# A minibinder against a Pirellulaceae STAS domain

The binder covers a mostly helical surface on the sulfate transporter/antisigma-factor antagonist STAS domain protein from Pirellulaceae. This surface combines a hydrophobic patch, a rim rich in arginine and a loop with backbone groups available for hydrogen bonding.

Target sequence: MSNLGSSPVNHSNQNHRDPSIEKGPCSNNGSEQTVTCSTQQLNSLKNARKLSQELVRWMRRQTESQEQSSQSVQTLKLDLGGVDRLSSVGVNELIEINRKARKMGVKLILTEVGEAVQEVFAVTRLERMFHVVNTSPS

Starting binder, 65 residues: NEKEEAKAFIKEFQEAIDSWTDSEKDFEDLLRFLKDHQKEFNFYVEDGKLYIYDDDDKLIDVIEL

In silico complex, binder last:
């Protein structure tokens, strides 16, 4: 008879008791964090600057933790599934984030990159700069 | 004119990436280039073509991909 794994997934820490610092678009899962971006977040100077500042804070805190514990490489995933348009402002922001991640020893991965953004990357050659992981481009 | 500016912007971008060495200097040079071009360009892709617009949603150029 088939037996399922006896280790059920535990997610009981989403209750009212949250001693941790929870951020809406950010999830921290040990050595990896995923941030979801929208078209307006990337293509507005004001919002892009705010996003960059938040990501730098996270990366700085992770490098401090990495220094104490192990040589584990920290990974920042940017989920671009909500981004269907990319301007020069957004291009500049992605390059800035990549620069800062590189300086801080954080691996940057772009995920869910849609067709419109991929074509901008192809025209600008930016796919040579970024590590893109897409699951369903069509 | 804006059409020539958009083409020059893209071409200089491509040249910077083609010679990319992933150094701090390369990042600094590229980011300075982007900052010097304060005019924002918006991109849209449809049917294998890249449409380039300015801040006022005026079409500047169409590049076949």
């Amino acid at each position: 008879m088939s037996n399922l794994g006896s280790s059920p997934v535990n997610h009981s820490n989403q209750n009212h008791r949250d001693p941790s610092i929870e951020k809406g678009p950010c999830s921290n899962n040990g050595s990896e964090q995923t941030v979801t971006c929208s078209t307006q977040q990337l293509n507005s100077l004001k919002n892009a600057r705010k996003l960059s500042q938040e990501l730098v804070r996270w990366m700085r805190r992770q490098t401090e933790s990495q220094e104490q514990s192990s040589q584990s490489v920290q990974t920042l995933k940017l989920d671009l599934g909500g981004v269907d348009r990319l301007s020069s402002v957004g291009v500049n922001e992605l390059i800035e984030i990549n620069r800062k991640a590189r300086k801080m020893g954080v691996k940057l991965i772009l995920t869910e990159v849609g067709e419109a953004v991929q074509e901008v990357f192809a025209v600008t050659r930016l796919e040579r700069m970024f590590h893109v992981v897409n699951t369903s481009p069509s | 004119n804006e059409k020539e500016e958009a083409k020059a912007f893209i071409k200089e971008f491509q040249e910077a990436i083609d010679s990319w060495t992933d150094s701090e200097k390369d990042f600094e040079d590229l980011l300075r280039f982007l900052k010097d071009h304060q005019k924002e360009f918006n991109f849209y892709v449809e049917d294998g073509k890249l449409y380039i617009y300015d801040d006022d949603d005026k079409l500047i150029d169409v590049i076949e991909l």

All structures and all changes in binding described here come from computation, and none has been checked by experiment.

In the starting model, binder helix 1 lies against target V91, I95 and the stretch from V123 to R128. Binder helix 2 follows the target helix from N92 to K103, while strand 1 and the preceding loop meet target L86 to V89. Each mutant is built on the running best and compared with it. Substitutions always refer to the binder.

## The helices and their flanking loops

I17Y/D22E alters binder I17, which rests against target R125 and R128, and binder D22, which forms a salt bridge and a backbone hydrogen bond with target R102. The result is a large predicted loss, and the mutant cannot be placed reliably on the target. Tyrosine may crowd the site, or the longer acid may disturb the loop, but the two effects cannot be separated.

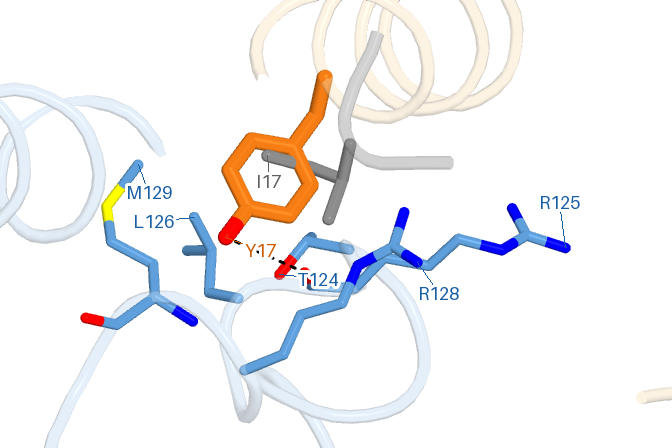
I17Y is shown near target R125, L126 and R128, with the old side chain gray, the new one orange and target residues blue. Only one of the repeated predictions is pictured each time, with dashes for its possible hydrogen bonds; only those that persist from model to model count as bonds in the text.

W20Y/F27Y/F41Y replaces three aromatic residues: W20 touches target M129, F27 lies on target I95, R99 and R102, and the F41 backbone hydrogen-bonds to target S88. The modelled interaction is essentially unchanged, so the starting design stays. Binder Y27 adds a hydrogen bond to target N98 and reaches M129, while the other tyrosines retain their predecessors' contacts. Added contacts need not bring a net benefit.

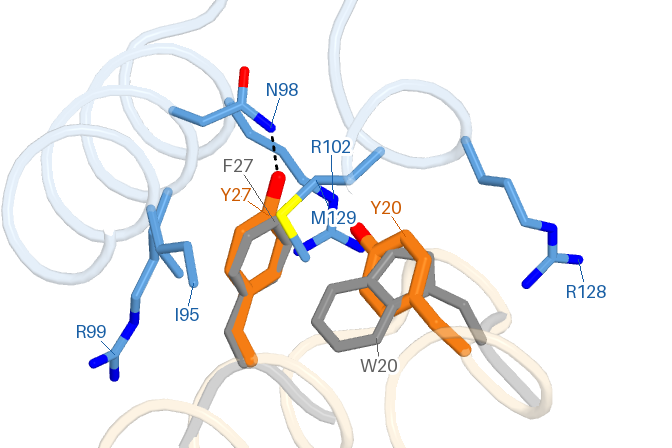
F27Y and W20Y are shown with target I95, N98, R99, R102, R128 and M129.

D18Y/E24Y replaces two acids, D18 paired with target R125 and E24 with target R99 and K103. The modelled interaction gets much weaker, and no dependable bound arrangement emerges. Lost charge pairing with the basic rim is a likely cause, although the added bulk may also matter.

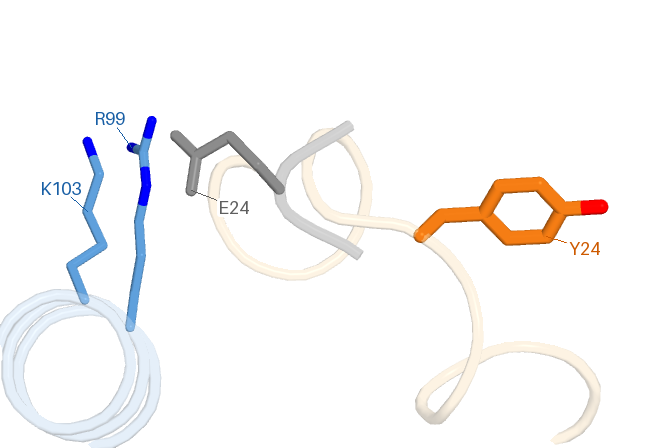
E24Y is laid onto the earlier design's pose beside target R99 and K103.

L31Q changes a leucine that touches target I95, E96 and R99. A predicted loss follows. Glutamine forms a hydrogen bond to target E96 but gives up the leucine's packing, which suggests that nonpolar contact is worth more here than a polar bond.

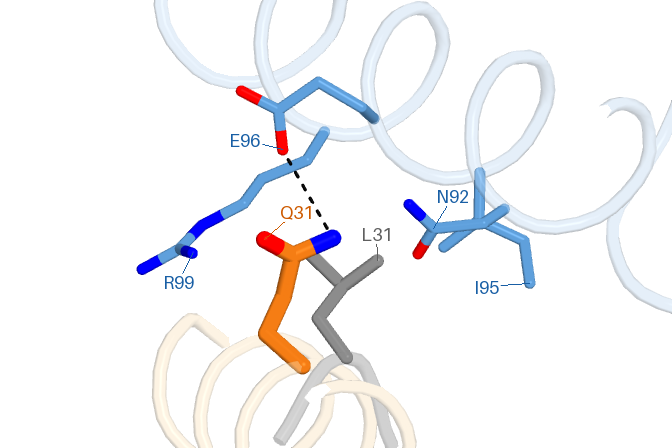
L31Q is shown against target N92, I95, E96 and R99.

F27T puts a small, branched residue in place of the ring covering target I95, R99 and R102. Predicted binding stays about level, and the substitution is not kept. Of those partners, threonine retains only R99, and binder F13 and L30 also lose target I95. New contacts elsewhere, including binder I17 with target L126, may compensate.

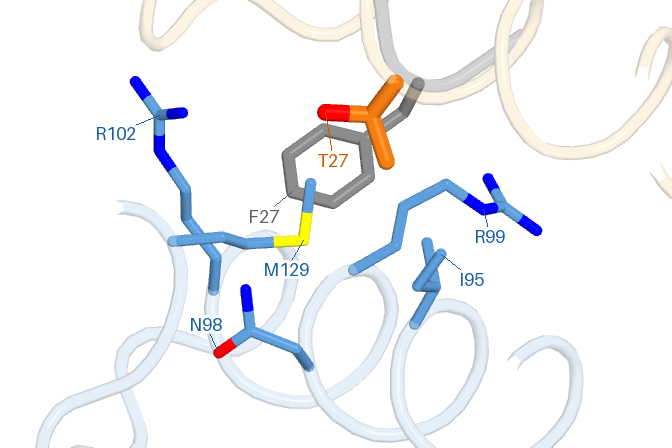
F27T is shown among target I95, N98, R99 and R102.

L31D/N42E introduces acids at the leucine beside target I95 and E96 and at the asparagine touching target S87. The predicted loss is large, with no reliable model of the complex. A charge near I95 and the acidic E96 is plausibly costly, in keeping with L31Q, though N42E may contribute.

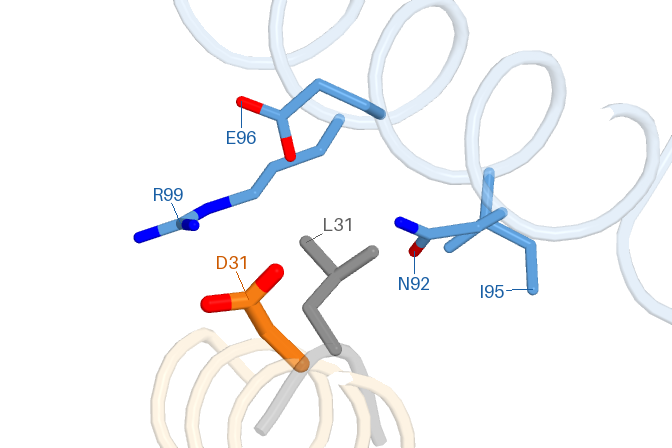
L31D is shown facing target N92, I95, E96 and R99.

Q14I/F27Y changes the ring over target I95, R99 and R102 together with Q14, which touches target R125 and hydrogen-bonds to the V123 backbone. The modelled interaction gets stronger, and this mutant becomes the running best. Binder I14 meets target T124, Y27 hydrogen-bonds to target N98, and N42 gains a hydrogen bond to target R85. Since F27Y also occurs in a neutral mutant, nonpolar packing by I14 may matter, but neither substitution is tested alone.

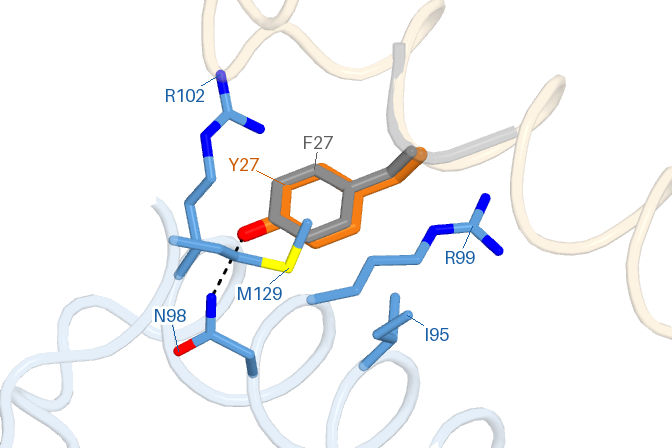
F27Y is shown beside target I95, N98, R99 and R102.

## Around target S88 and M129

K39P alters a loop residue that makes a backbone hydrogen bond with target S88 in the running best. The modelled interaction weakens sharply, leaving the binder's placement uncertain. Proline restricts backbone geometry and lacks an amide hydrogen, so it may distort the approach to strand 1.

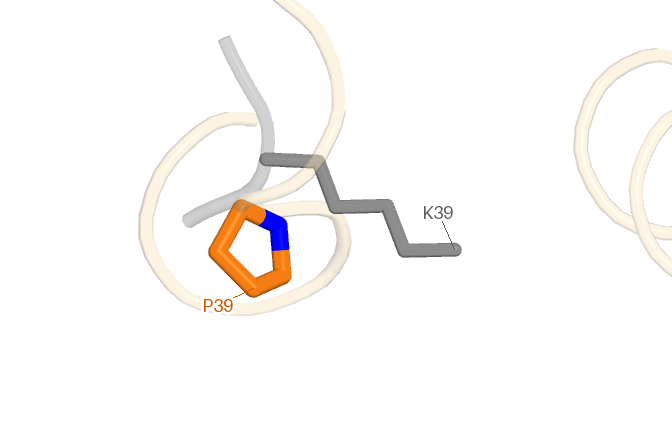
K39P is laid onto the earlier design's pose, with no target residue close enough to be drawn.

Y27N shortens the side chain that hydrogen-bonds to target N98 and lies across I95, R99 and R102. It brings a large predicted loss, and no trustworthy complex is obtained. Removal of the ring is an incomplete explanation, because threonine is tolerated in the starting design. Asparagine's greater polarity and poor fit to a helix may be responsible.

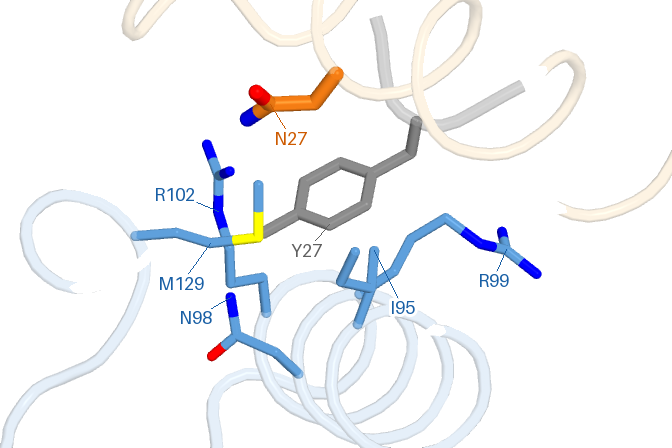
Y27N is shown with target I95, N98, R99 and R102.

I17M replaces an isoleucine that now touches target R125 and L126 and has a backbone hydrogen bond with R128. This gives a predicted gain and is carried forward. Methionine preserves those contacts and extends to target M129, which binder Y27 now also touches. Its flexible, unbranched chain probably follows the hydrophobic surface more closely.

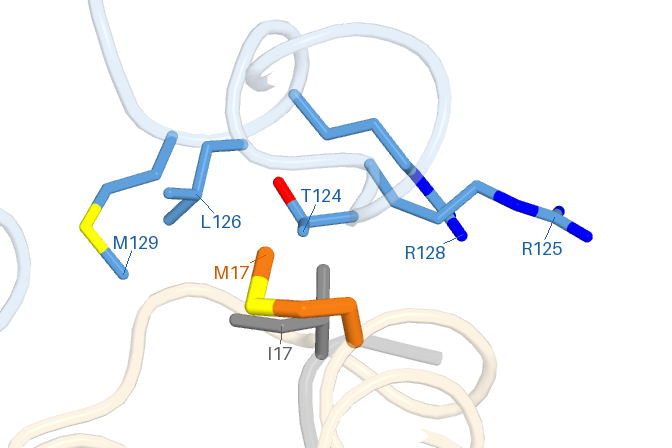
I17M is shown beside target R125, L126, R128 and M129.

W20Y/F41Y/N42A changes the tryptophan on target M129, the phenylalanine whose backbone binds target S88, and the asparagine hydrogen-bonded to target R85. There is no appreciable predicted change, and the running best stands. Binder Y20 touches target R128 and M129, Y41 keeps the backbone bonds, and A42 only grazes the target loop. A new salt bridge from binder D57 to target R85 may offset the missing hydrogen bond.

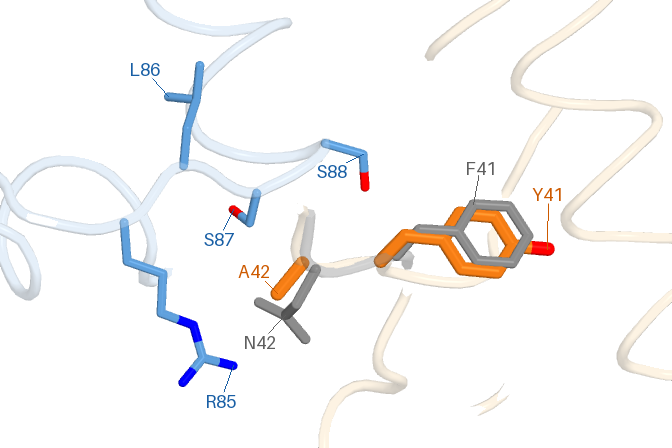
F41Y and N42A are shown along target R85, L86, S87 and S88.

E12R/L34I/F41Y involves E12, which has no persistent target contact, L34, which touches target N92, and F41, backbone-bonded to target S88. The modelled interaction strengthens, and all three substitutions enter the running best. The contacts do not explain the gain: R12 still has no steady partner on the target, and I34 and Y41 keep the same partners as before. No single substitution can be credited.

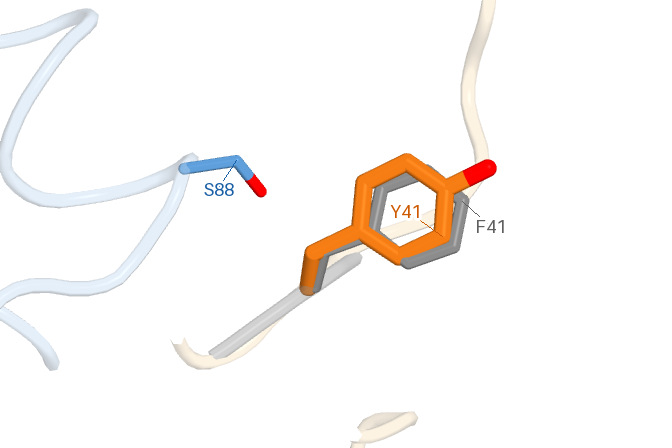
F41Y is shown next to target S88.

## The basic rim and the hydrophobic patch

E24R/Y41W reverses the charge of a glutamate paired with target R99, R102 and K103, and enlarges the ring beside target S88. A large predicted loss results. Binder R24 makes no lasting target contact, whereas W41 keeps the backbone bonds and leans on S88. Lost salt bridges and repulsion from the basic rim are the likeliest cause, though a cost from tryptophan is not excluded.

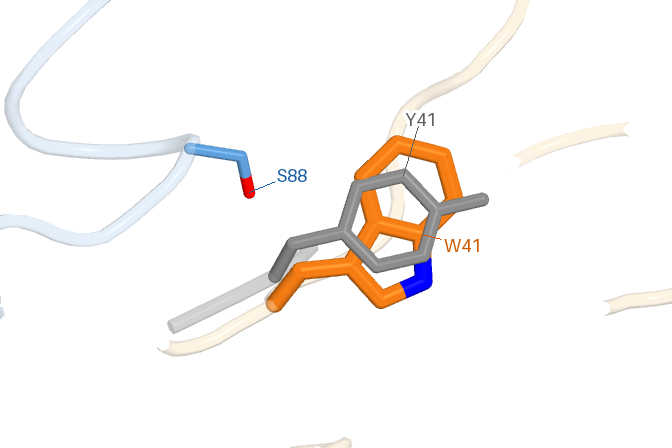
Y41W is shown beside target S88, with the old binder laid onto the new pose.

E28Q/L30Y/I34G alters helix 2, where E28 skims target R99, L30 touches target I95 and I34 touches target N92. The modelled interaction becomes far weaker. Binder Q28 remains peripheral, Y30 meets target M129 instead of I95, and G34 scarcely reaches N92. Reduced packing and glycine's tendency to destabilize helices could both contribute.

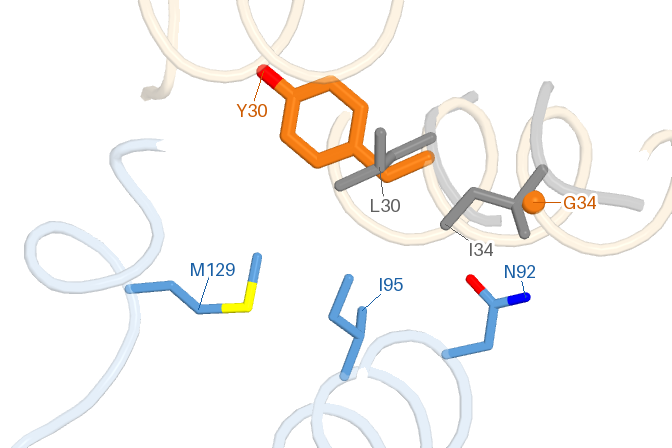
L30Y and I34G are shown with target N92, I95 and M129.

Y27M/F43T removes two rings. Binder Y27 spans target I95, N98, R99, R102 and M129, while F43 touches target S87, S88 and V120 and pairs with the L86 backbone. Predicted binding falls steeply, and the complex cannot be modelled with confidence. The earlier tolerance of F27T casts suspicion on F43T, but Y27N shows that position 27 can also be sensitive.

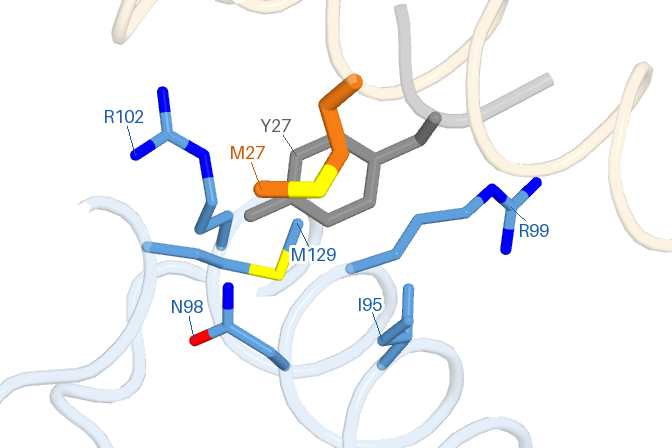
Y27M is shown among target I95, N98, R99, R102 and M129.

W20Y, now on its own, replaces the loop tryptophan resting on target M129. The modelled interaction holds roughly steady, and W20 is retained. Tyrosine keeps that contact and adds packing and a backbone hydrogen bond with target R128, while binder I14 loses target T124. Either ring seems adequate, consistent with both earlier mutants containing W20Y.

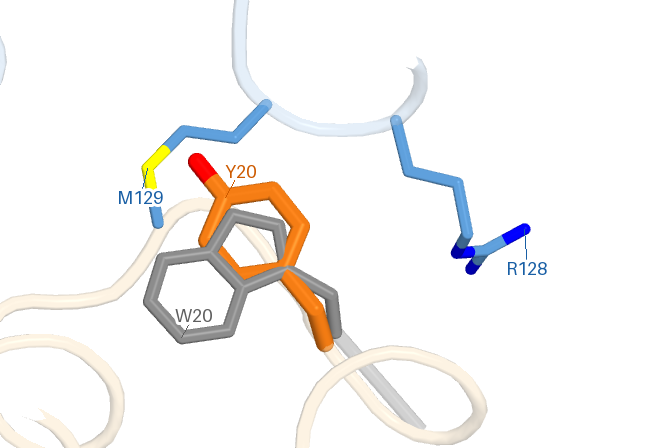
W20Y is shown beside target R128 and M129.

F13I/M17F/I34L changes F13, which covers target V91, I95, T124 and L126, along with M17 on target R125, L126 and M129 and I34 on target N92. The outcome is a large predicted loss. Binder I13 no longer reaches target V91 or I95, and F17 keeps the packing but lacks the backbone hydrogen bond with target R128. L34 restores the starting residue and still touches N92. Poorer fit along helix 1 is a plausible cause, although no substitution is isolated.

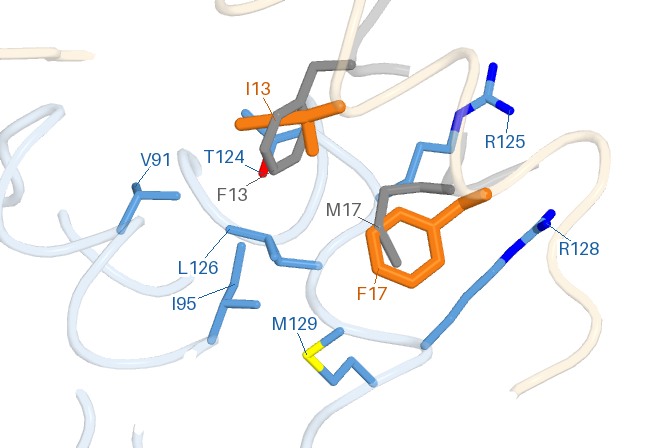
M17F and F13I are shown with target V91, I95, T124, L126, R128 and M129.

## The interface as a whole

The best design overall is E12R/Q14I/I17M/F27Y/L34I/F41Y. Its modelled interaction is much stronger than that of the starting binder, and its interface is predicted with confidence.

Final sequence: NEKEEAKAFIKRFIEAMDSWTDSEKDYEDLLRFIKDHQKEYNFYVEDGKLYIYDDDDKLIDVIEL

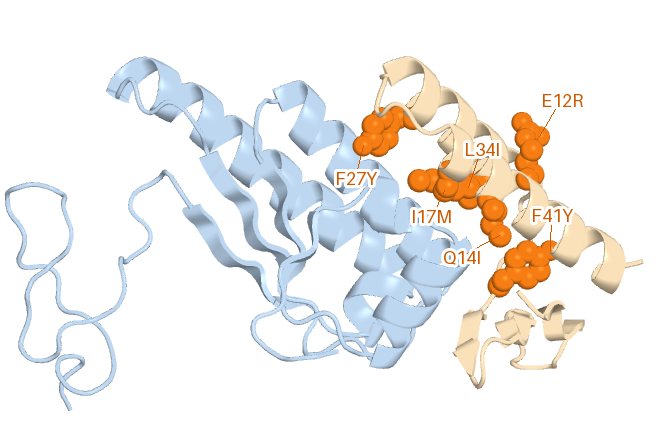
The final complex is shown with the target pale blue, the binder pale orange and side chains that differ from the start as orange spheres.

The predictions favor nonpolar coverage of target V91, I95, T124, L126 and M129, supplied by binder F13, I14, M17, L30 and L31. The clearest evidence is for methionine over isoleucine at position 17 and leucine over glutamine at 31. Tyrosine at 27 combines packing with a hydrogen bond to target N98, although a ring there is not always required. Position 20 accepts tryptophan or tyrosine, and either leucine or isoleucine at 34 reaches target N92.

Around this patch, the models favor acids at binder positions 18 and 24, facing target R125 and the R99, R102 and K103 cluster respectively. They also retain backbone hydrogen bonds from binder Y41 and F43 to target S88 and L86.

Single substitutions argue against binder N27, Q31 and P39. Evidence from combined substitutions is less specific, but the predictions also disfavor aromatic rings at 17, smaller side chains at 13 and 43, aspartate at 31, tyrosine at 30 together with glycine at 34, and removal or reversal of the negative charge facing the target's basic rim.